Student: What surface of the target does the binder cover?

Tutor: The target is a PKD domain-containing protein from Dinghuibacter, possibly just one domain of it. The site spans several beta strands and their neighboring loops. Every structure and binding effect here is computed, not measured.

Student: Here is the target sequence: MKKLYLAGLVGASILLFYCQKSAPLAYQPPVVTVTSFSSMLSGRATVHPGTSLSFYLWSQVSGPRRAMIDHPSQAATSVSGLVPGTYVFELFATDNKGATGSAYDTLQVTAL

And here is the starting design, a 79-residue minibinder: DSVEEIKKLIKRYKKVFNEIKEKPDKNAEEKAEEMKRLVLEMRRTAKDISKEEFEKIAKENDDFAEFLRYIYPEREKVQ

In silico complex, binder last:
């Protein structure tokens, strides 16, 4: 089994002379980024080259009450049932190889 | 036995994965947490499995093989 990436003269040297021993980019699970605005959650995932996204999944990690995530399997969703306080949500993303990555979003809800 | 345990963990992980894929319902929080827990348990269990034997397990689960190879703890350098 044998490896290493990189942009660099060391990587290039290995590629030129022992190309068959050079590893491709190591497999990486989805890398997730998230944001929110008002009562909307939004995210995206960067998946490893040669893989495809299988699904997103939102969940609530914490908060003053259990909110309703209107479309928990979509990258963007509205959230309802919010009261003032701090909520933490997590977006999971999975690829077609079964791997999961995630990120957290903190949503501050203020009194009207 | 670690080999039997990791096979059970993989089977359970696939089950939760497919449940989410087919029915992303109100149990999303519970299912997401279960997937996180299963990954940690698979990594822990894999520490007791040789790389050669783990590769056989990954090949038997071809649809998840790249993921399984990723979670295998890299610590055994050829000495």
């Amino acid at each position: 089994m044998k490896k290493l990436y990189l942009a660099g003269l060391v990587g290039a040297s290995i590629l030129l002379f022992y190309c068959q021993k050079s590893a491709p980019l190591a497999y990486q699970p989805p890398v997730v980024t998230v944001t929110s605005f008002s009562s909307m959650l939004s995210g995206r995932a960067t998946v490893h080259p040669g893989t495809s996204l299988s699904f997103y999944l939102w969940s609530q990690v914490s908060g003053p009450r259990r909110a309703m995530i209107d479309h928990p399997s979509q990258a963007a969703t509205s959230v309802s049932g919010l009261v003032p306080g701090t909520y933490v949500f997590e977006l999971f993303a999975t690829d077609n190889k079964g791997a999961t990555g995630s990120a957290y979003d903190t949503l501050q809800v203020t009194a009207l | 036995d670690s080999v039997e345990e990791i096979k059970k963990l993989i089977k359970r992980y696939k089950k939760v994965f497919n449940e989410i894929k087919e029915k992303p319902d109100k149990n999303a929080e519970e299912k997401a947490e279960e997937m996180k827990r299963l990954v940690l348990e698979m990594r822990r269990t894999a520490k007791d499995i040789s790389k050669e034997e783990f590769e056989k397990i990954a090949k038997e689960n071809d649809d998840f093989a790249e993921f399984l190879r990723y979670i295998y703890p890299e610590r055994e350098k050829v000495q």

The first trial is E66Q. What does the binder's E66 touch?

Tutor: It lies in helix 4, but the starting design has no reliable placement on the target, so its contacts are unknown. The substitution is predicted to be neutral. Removing the charge leaves the placement unresolved, and the starting design remains the current lead.

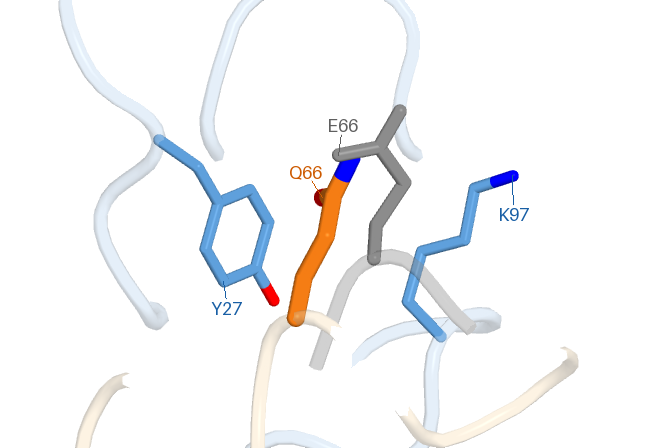
E66Q near target Y27 and K97, with the old side chain gray, the new one orange and target residues blue. The close-ups each come from a single predicted structure, whose polar contacts are dashed; a bond that most other predictions lack is treated as absent in the text.

Student: What about F17H, in helix 1?

Tutor: F17 has no assignable partners either. Histidine is predicted to be harmful, and docking stays uncertain. A smaller, more polar ring may bury less well.

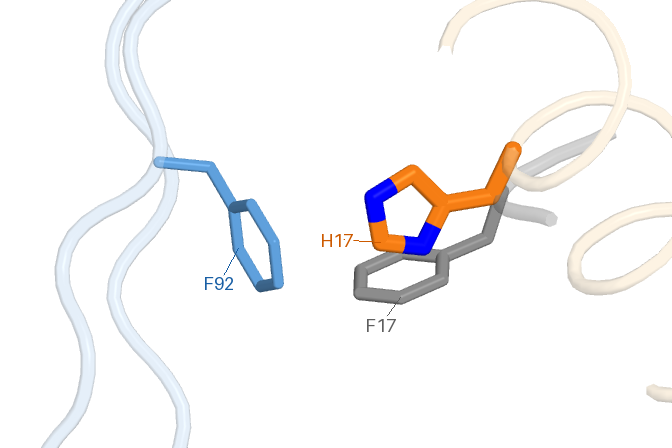
F17H near target F92, with the designs superimposed.

Student: Next is A32D/F64E/Y70W.

Tutor: A32 is in helix 2 and the others in helix 4, all without known contacts. The prediction is harmful, again with no settled pose. Charges at formerly hydrophobic positions could be costly, but no single substitution can be blamed.

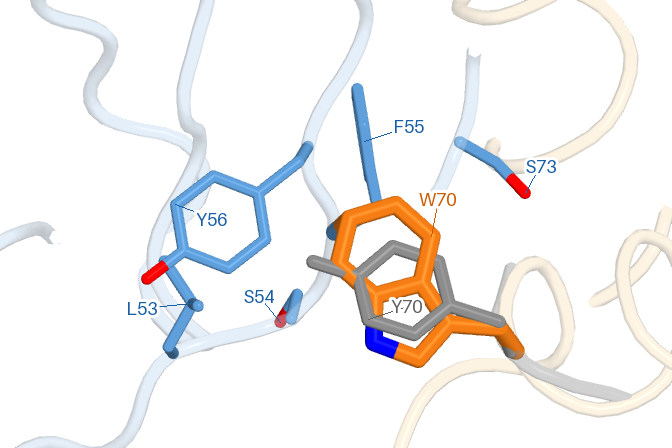
Y70W near target L53, S54, F55, Y56 and S73, with the designs superimposed.

Student: And F17A/A32M/K36N?

Tutor: K36 is in helix 2, and its partners are as uncertain as the others'. This set is predicted to be harmful. The binder still finds no definite position, so contacts offer no explanation.

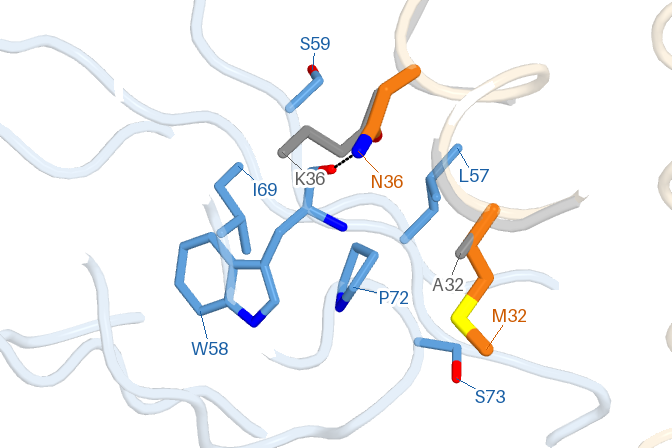
A32M/K36N near target L57, W58, S59, I69, P72 and S73, with the designs superimposed.

Student: How does K36F fare alone?

Tutor: With the lysine's contacts still unknown, the exchange is predicted to be harmful. No clear pose emerges. Perhaps this position prefers a charge to a ring.

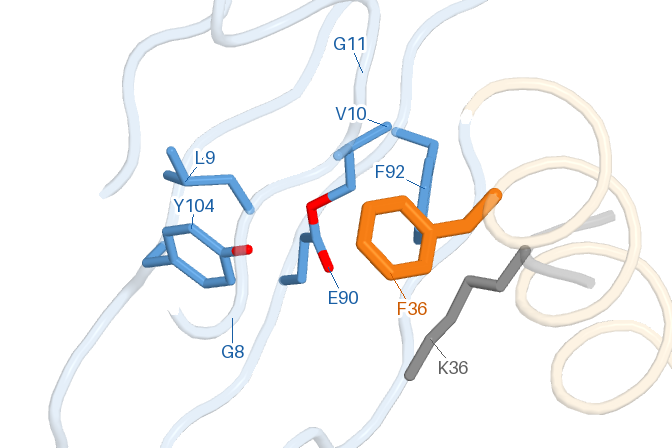
K36F near target G8, L9, V10, G11, E90, F92 and Y104.

Student: What happens with K23N?

Tutor: K23 sits in the loop after helix 1, with no established partner. Asparagine is predicted to be helpful, and this becomes the current lead. The binder now has a credible pose, yet N23 makes no lasting target contact. The effect may be indirect, since asparagine suits many turn conformations.

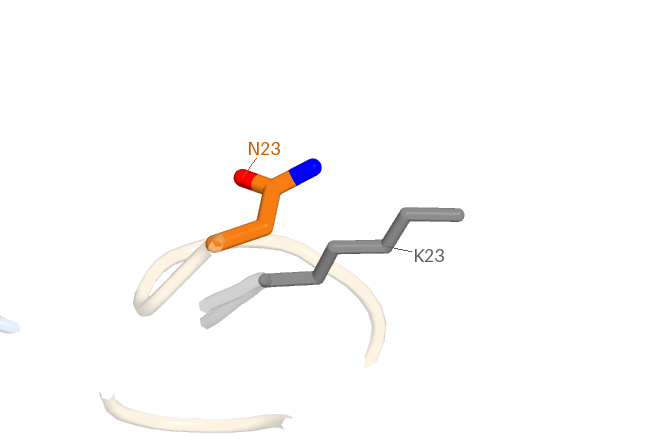
K23N, with no target residue close enough to draw.

Student: From that design, what does A28S do?

Tutor: A28, in helix 2, rests against target P72. Serine is predicted to be very harmful, and the pose becomes unreliable. A hydroxyl may be unwelcome in a snug nonpolar contact, and serine also favors helices less than alanine does.

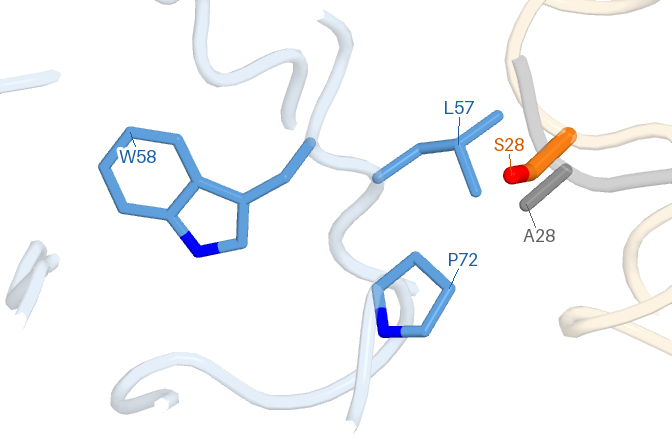
A28S near target L57, W58 and P72.

Student: Then comes F67Y.

Tutor: F67, in helix 4, lies against target G98 and A99. The prediction calls tyrosine helpful, so it joins the current lead. Y67 keeps those contacts and reaches target P29. Aromatic rings pair well with proline, and the longer side chain probably covers more of this patch.

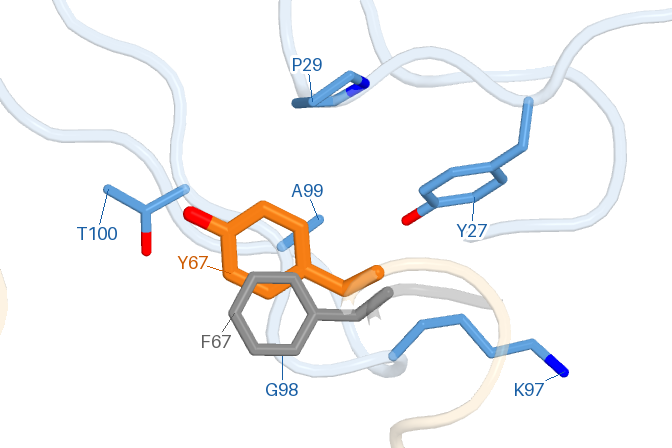
F67Y near target Y27, P29, K97, G98, A99 and T100.

Student: What about F64G?

Tutor: F64 covers target G98. Glycine is predicted to be severely harmful, leaving no dependable pose. Removing the side chain likely uncovers the target's backbone there and loosens the binder's helix.

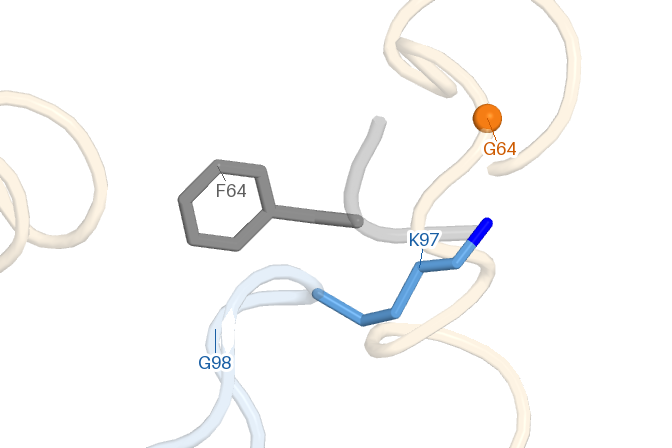
F64G near target K97 and G98, with the designs superimposed.

Student: And Y67L?

Tutor: Y67 spans target P29, G98 and A99. Leucine is predicted to be highly harmful, and the docking turns uncertain. Hydrophobicity alone seems insufficient, as a branched side chain lacks a ring's broad, flat face.

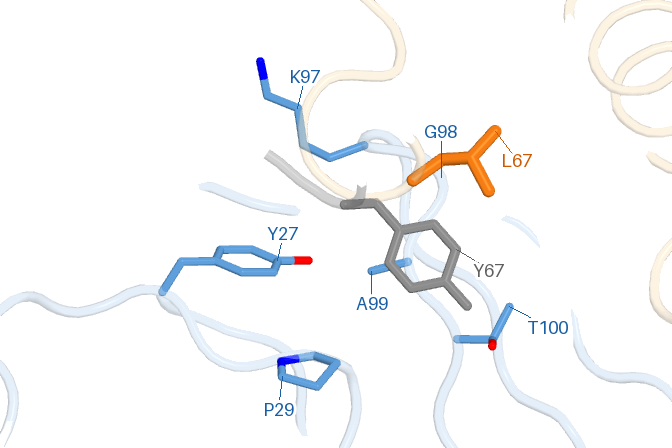
Y67L near target Y27, P29, K97, G98, A99 and T100.

Student: What does F17M/D25W/E33L change?

Tutor: F17 touches target S54, F55, T94 and G98. The binder's loop residue D25 hydrogen-bonds to target S73, including its backbone. E33, in helix 2, bonds to target S59 but lies near the like-charged target E90. Together the substitutions are predicted to be harmful. M17 keeps only F55 and G98, W25 leans on target P72, and L33 has no regular partner. Binder A28 gains target L57, but the lost hydrogen bonds and ring contacts may outweigh that.

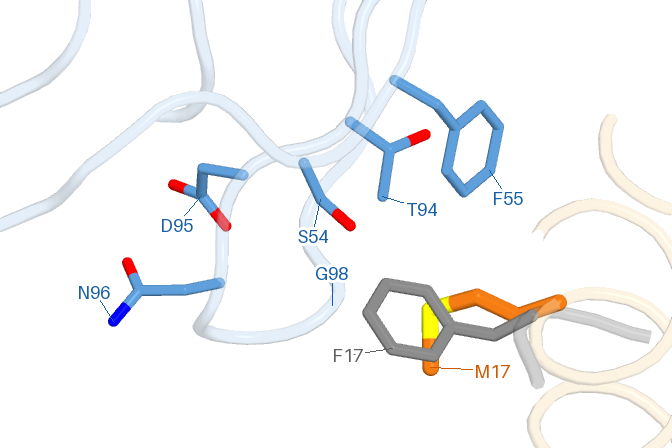
F17M near target S54, F55, T94, D95, N96 and G98.

Student: Next is P24M/D62K/P73R.

Tutor: P24, in the loop, touches target S73, while D62 and P73, in helix 4, have no consistent target contact. This trial is predicted to be very helpful and becomes the current lead. M24 adds target F55, R73 hydrogen-bonds to the backbone of target Y27, and K62 remains unengaged.

Elsewhere, binder A28, M35 and Y70 gain target L57, F92 and Y27, respectively. Binder Y13 loses its bond to target T100, F17 loses target S54, and I20 loses target L57. The longer methionine and arginine plausibly improve the fit, though the credit cannot be divided.

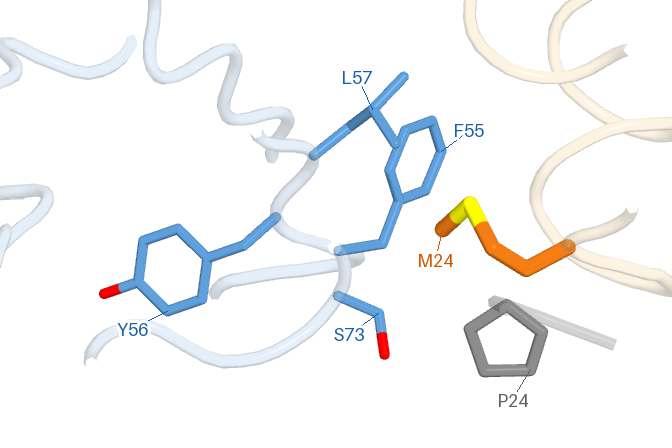
P24M near target F55, Y56, L57 and S73.

Student: How about F17Y/E29R/F64L?

Tutor: F17 now meets target F55, T94 and G98. E29, in helix 2, touches target S59, and F64 covers target G98. The set is predicted to be harmless, without displacing the current lead. Y17 gives up F55 but hydrogen-bonds to target S54 and the D95 backbone. R29 adds a bond to the target Q60 backbone, and L64 retains G98. Binder M24 also reaches target L57, and K36 bonds to target Y104. The new hydrogen bonds may merely repay the cost of displacing water.

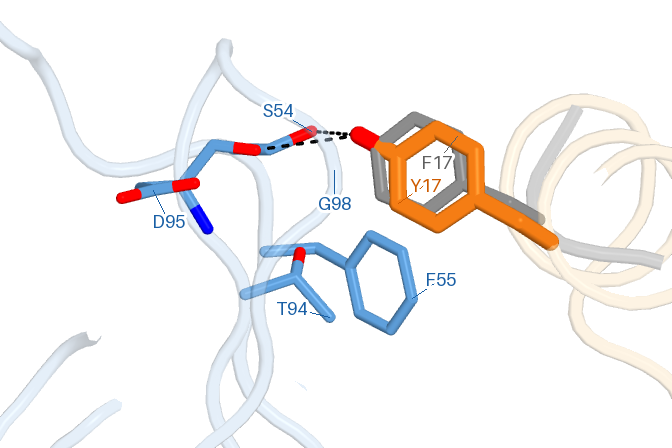
F17Y near target S54, F55, T94, D95 and G98.

Student: And E41Q?

Tutor: E41, in helix 2, has no persistent target partner. Glutamine is predicted to be neutral and is not kept. It makes no regular contact either, so this charge probably matters little to the interface.

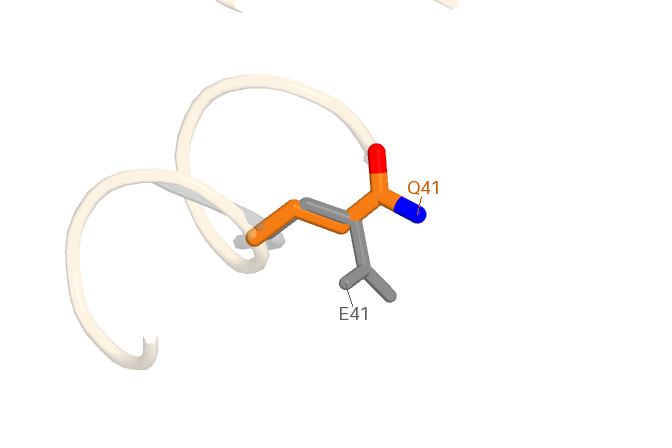
E41Q, with no target residue close enough to draw.

Student: What follows from I20L/E66P/Y67W?

Tutor: I20, in helix 1, touches target F55, and E66 meets target Y27 and K97. Y67 covers target Y27, P29, G98 and A99 and hydrogen-bonds to T100. The combination is predicted to be helpful, making it the current lead. L20 and P66 keep the same partners. W67 covers the same patch but bonds to the G98 backbone instead. Binder F17 regains target S54, and M24 reaches target L57. Tryptophan's broad ring and NH donor may suit this exposed backbone, although its contribution is not isolated.

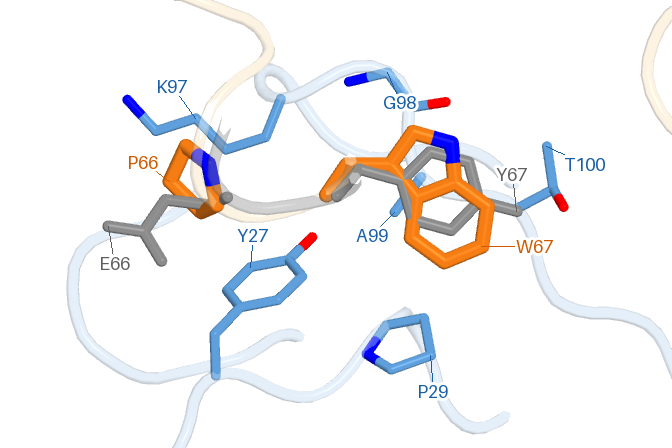
E66P/Y67W near target Y27, P29, K97, G98, A99 and T100.

Student: What about E29M/W67K/R73L?

Tutor: E29 touches target S59, W67 has the contacts just described, and R73 bonds to the target Y27 backbone. These are predicted to be strongly harmful, and the pose is no longer trustworthy. Losing the ring at 67 is a likely cause, given Y67L, but leucine at 73 also cannot supply arginine's hydrogen bond.

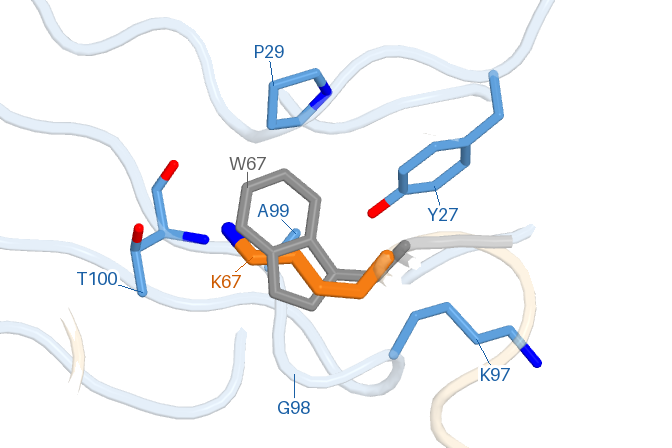
W67K near target Y27, P29, K97, G98, A99 and T100, with the designs superimposed.

Student: And K36E/D63L/F64W?

Tutor: K36 forms a salt bridge with target E90 and lies along target F92. D63, in helix 4, only grazes target N96 and K97, while F64 covers target G98. The predicted effect is very harmful, with no reliable docking. E36 would likely repel E90, and W64 may be too bulky, but the causes cannot be separated.

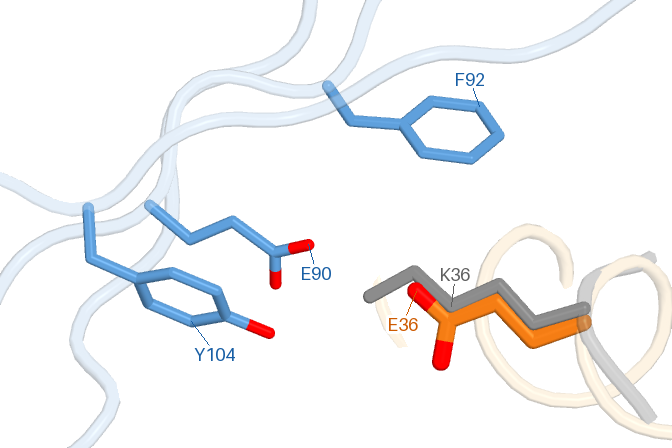
K36E near target E90, F92 and Y104, with the designs superimposed.

Student: What does F64Y do?

Tutor: Again the old ring sits over target G98. Tyrosine is predicted to be harmless, and the current lead stands. Y64 makes the same contact, so its hydroxyl apparently adds little.

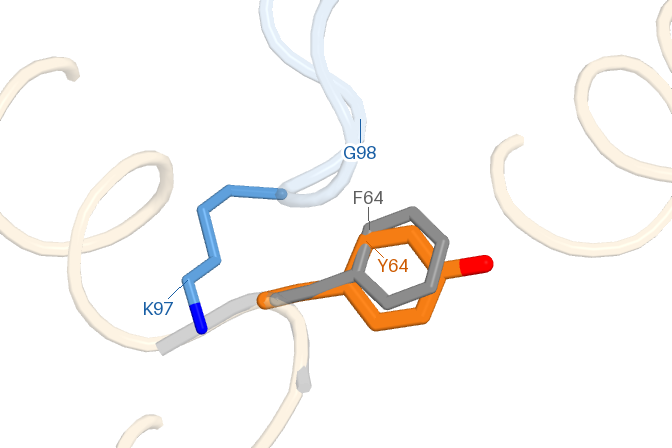
F64Y near target K97 and G98.

Student: Which design is best overall?

Tutor: The one carrying I20L/K23N/P24M/D62K/E66P/F67W/P73R relative to the start. It is predicted to be far better than the starting design, with a confidently modelled interface.

Its sequence is: DSVEEIKKLIKRYKKVFNELKENMDKNAEEKAEEMKRLVLEMRRTAKDISKEEFEKIAKENKDFAPWLRYIYREREKVQ

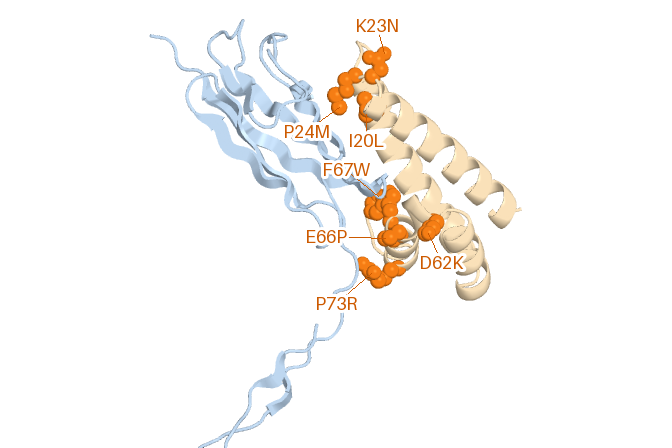
The whole final complex, with the target pale blue, the binder pale orange and side chains that differ from the start as orange spheres.

Student: What does this target want from a binder?

Tutor: The predictions favor an aromatic ring at binder position 67, over target Y27, P29, G98 and A99. Tyrosine improves on phenylalanine, and tryptophan features in the best design. Position 64 needs a substantial hydrophobic side chain over target G98: phenylalanine or tyrosine works, and leucine is tolerated in combination. Binder P66, Y70 and R73 surround target Y27, with arginine donating a hydrogen bond to its backbone.

On the strands, the predictions favor hydrophobic F17, L20 and M24 around target F55, and a small, nonpolar A28 against target L57. Binder A32 and M35 meet target F92, while K36 offers a positive charge to target E90. Asparagine is favored at binder position 23, apparently indirectly.

Avoid histidine at 17, serine at 28, phenylalanine at 36, glycine at 64 and leucine at 67, each predicted to be harmful alone. Glutamate at 36 and lysine at 67 also look unfavorable, though that evidence comes only from combined substitutions.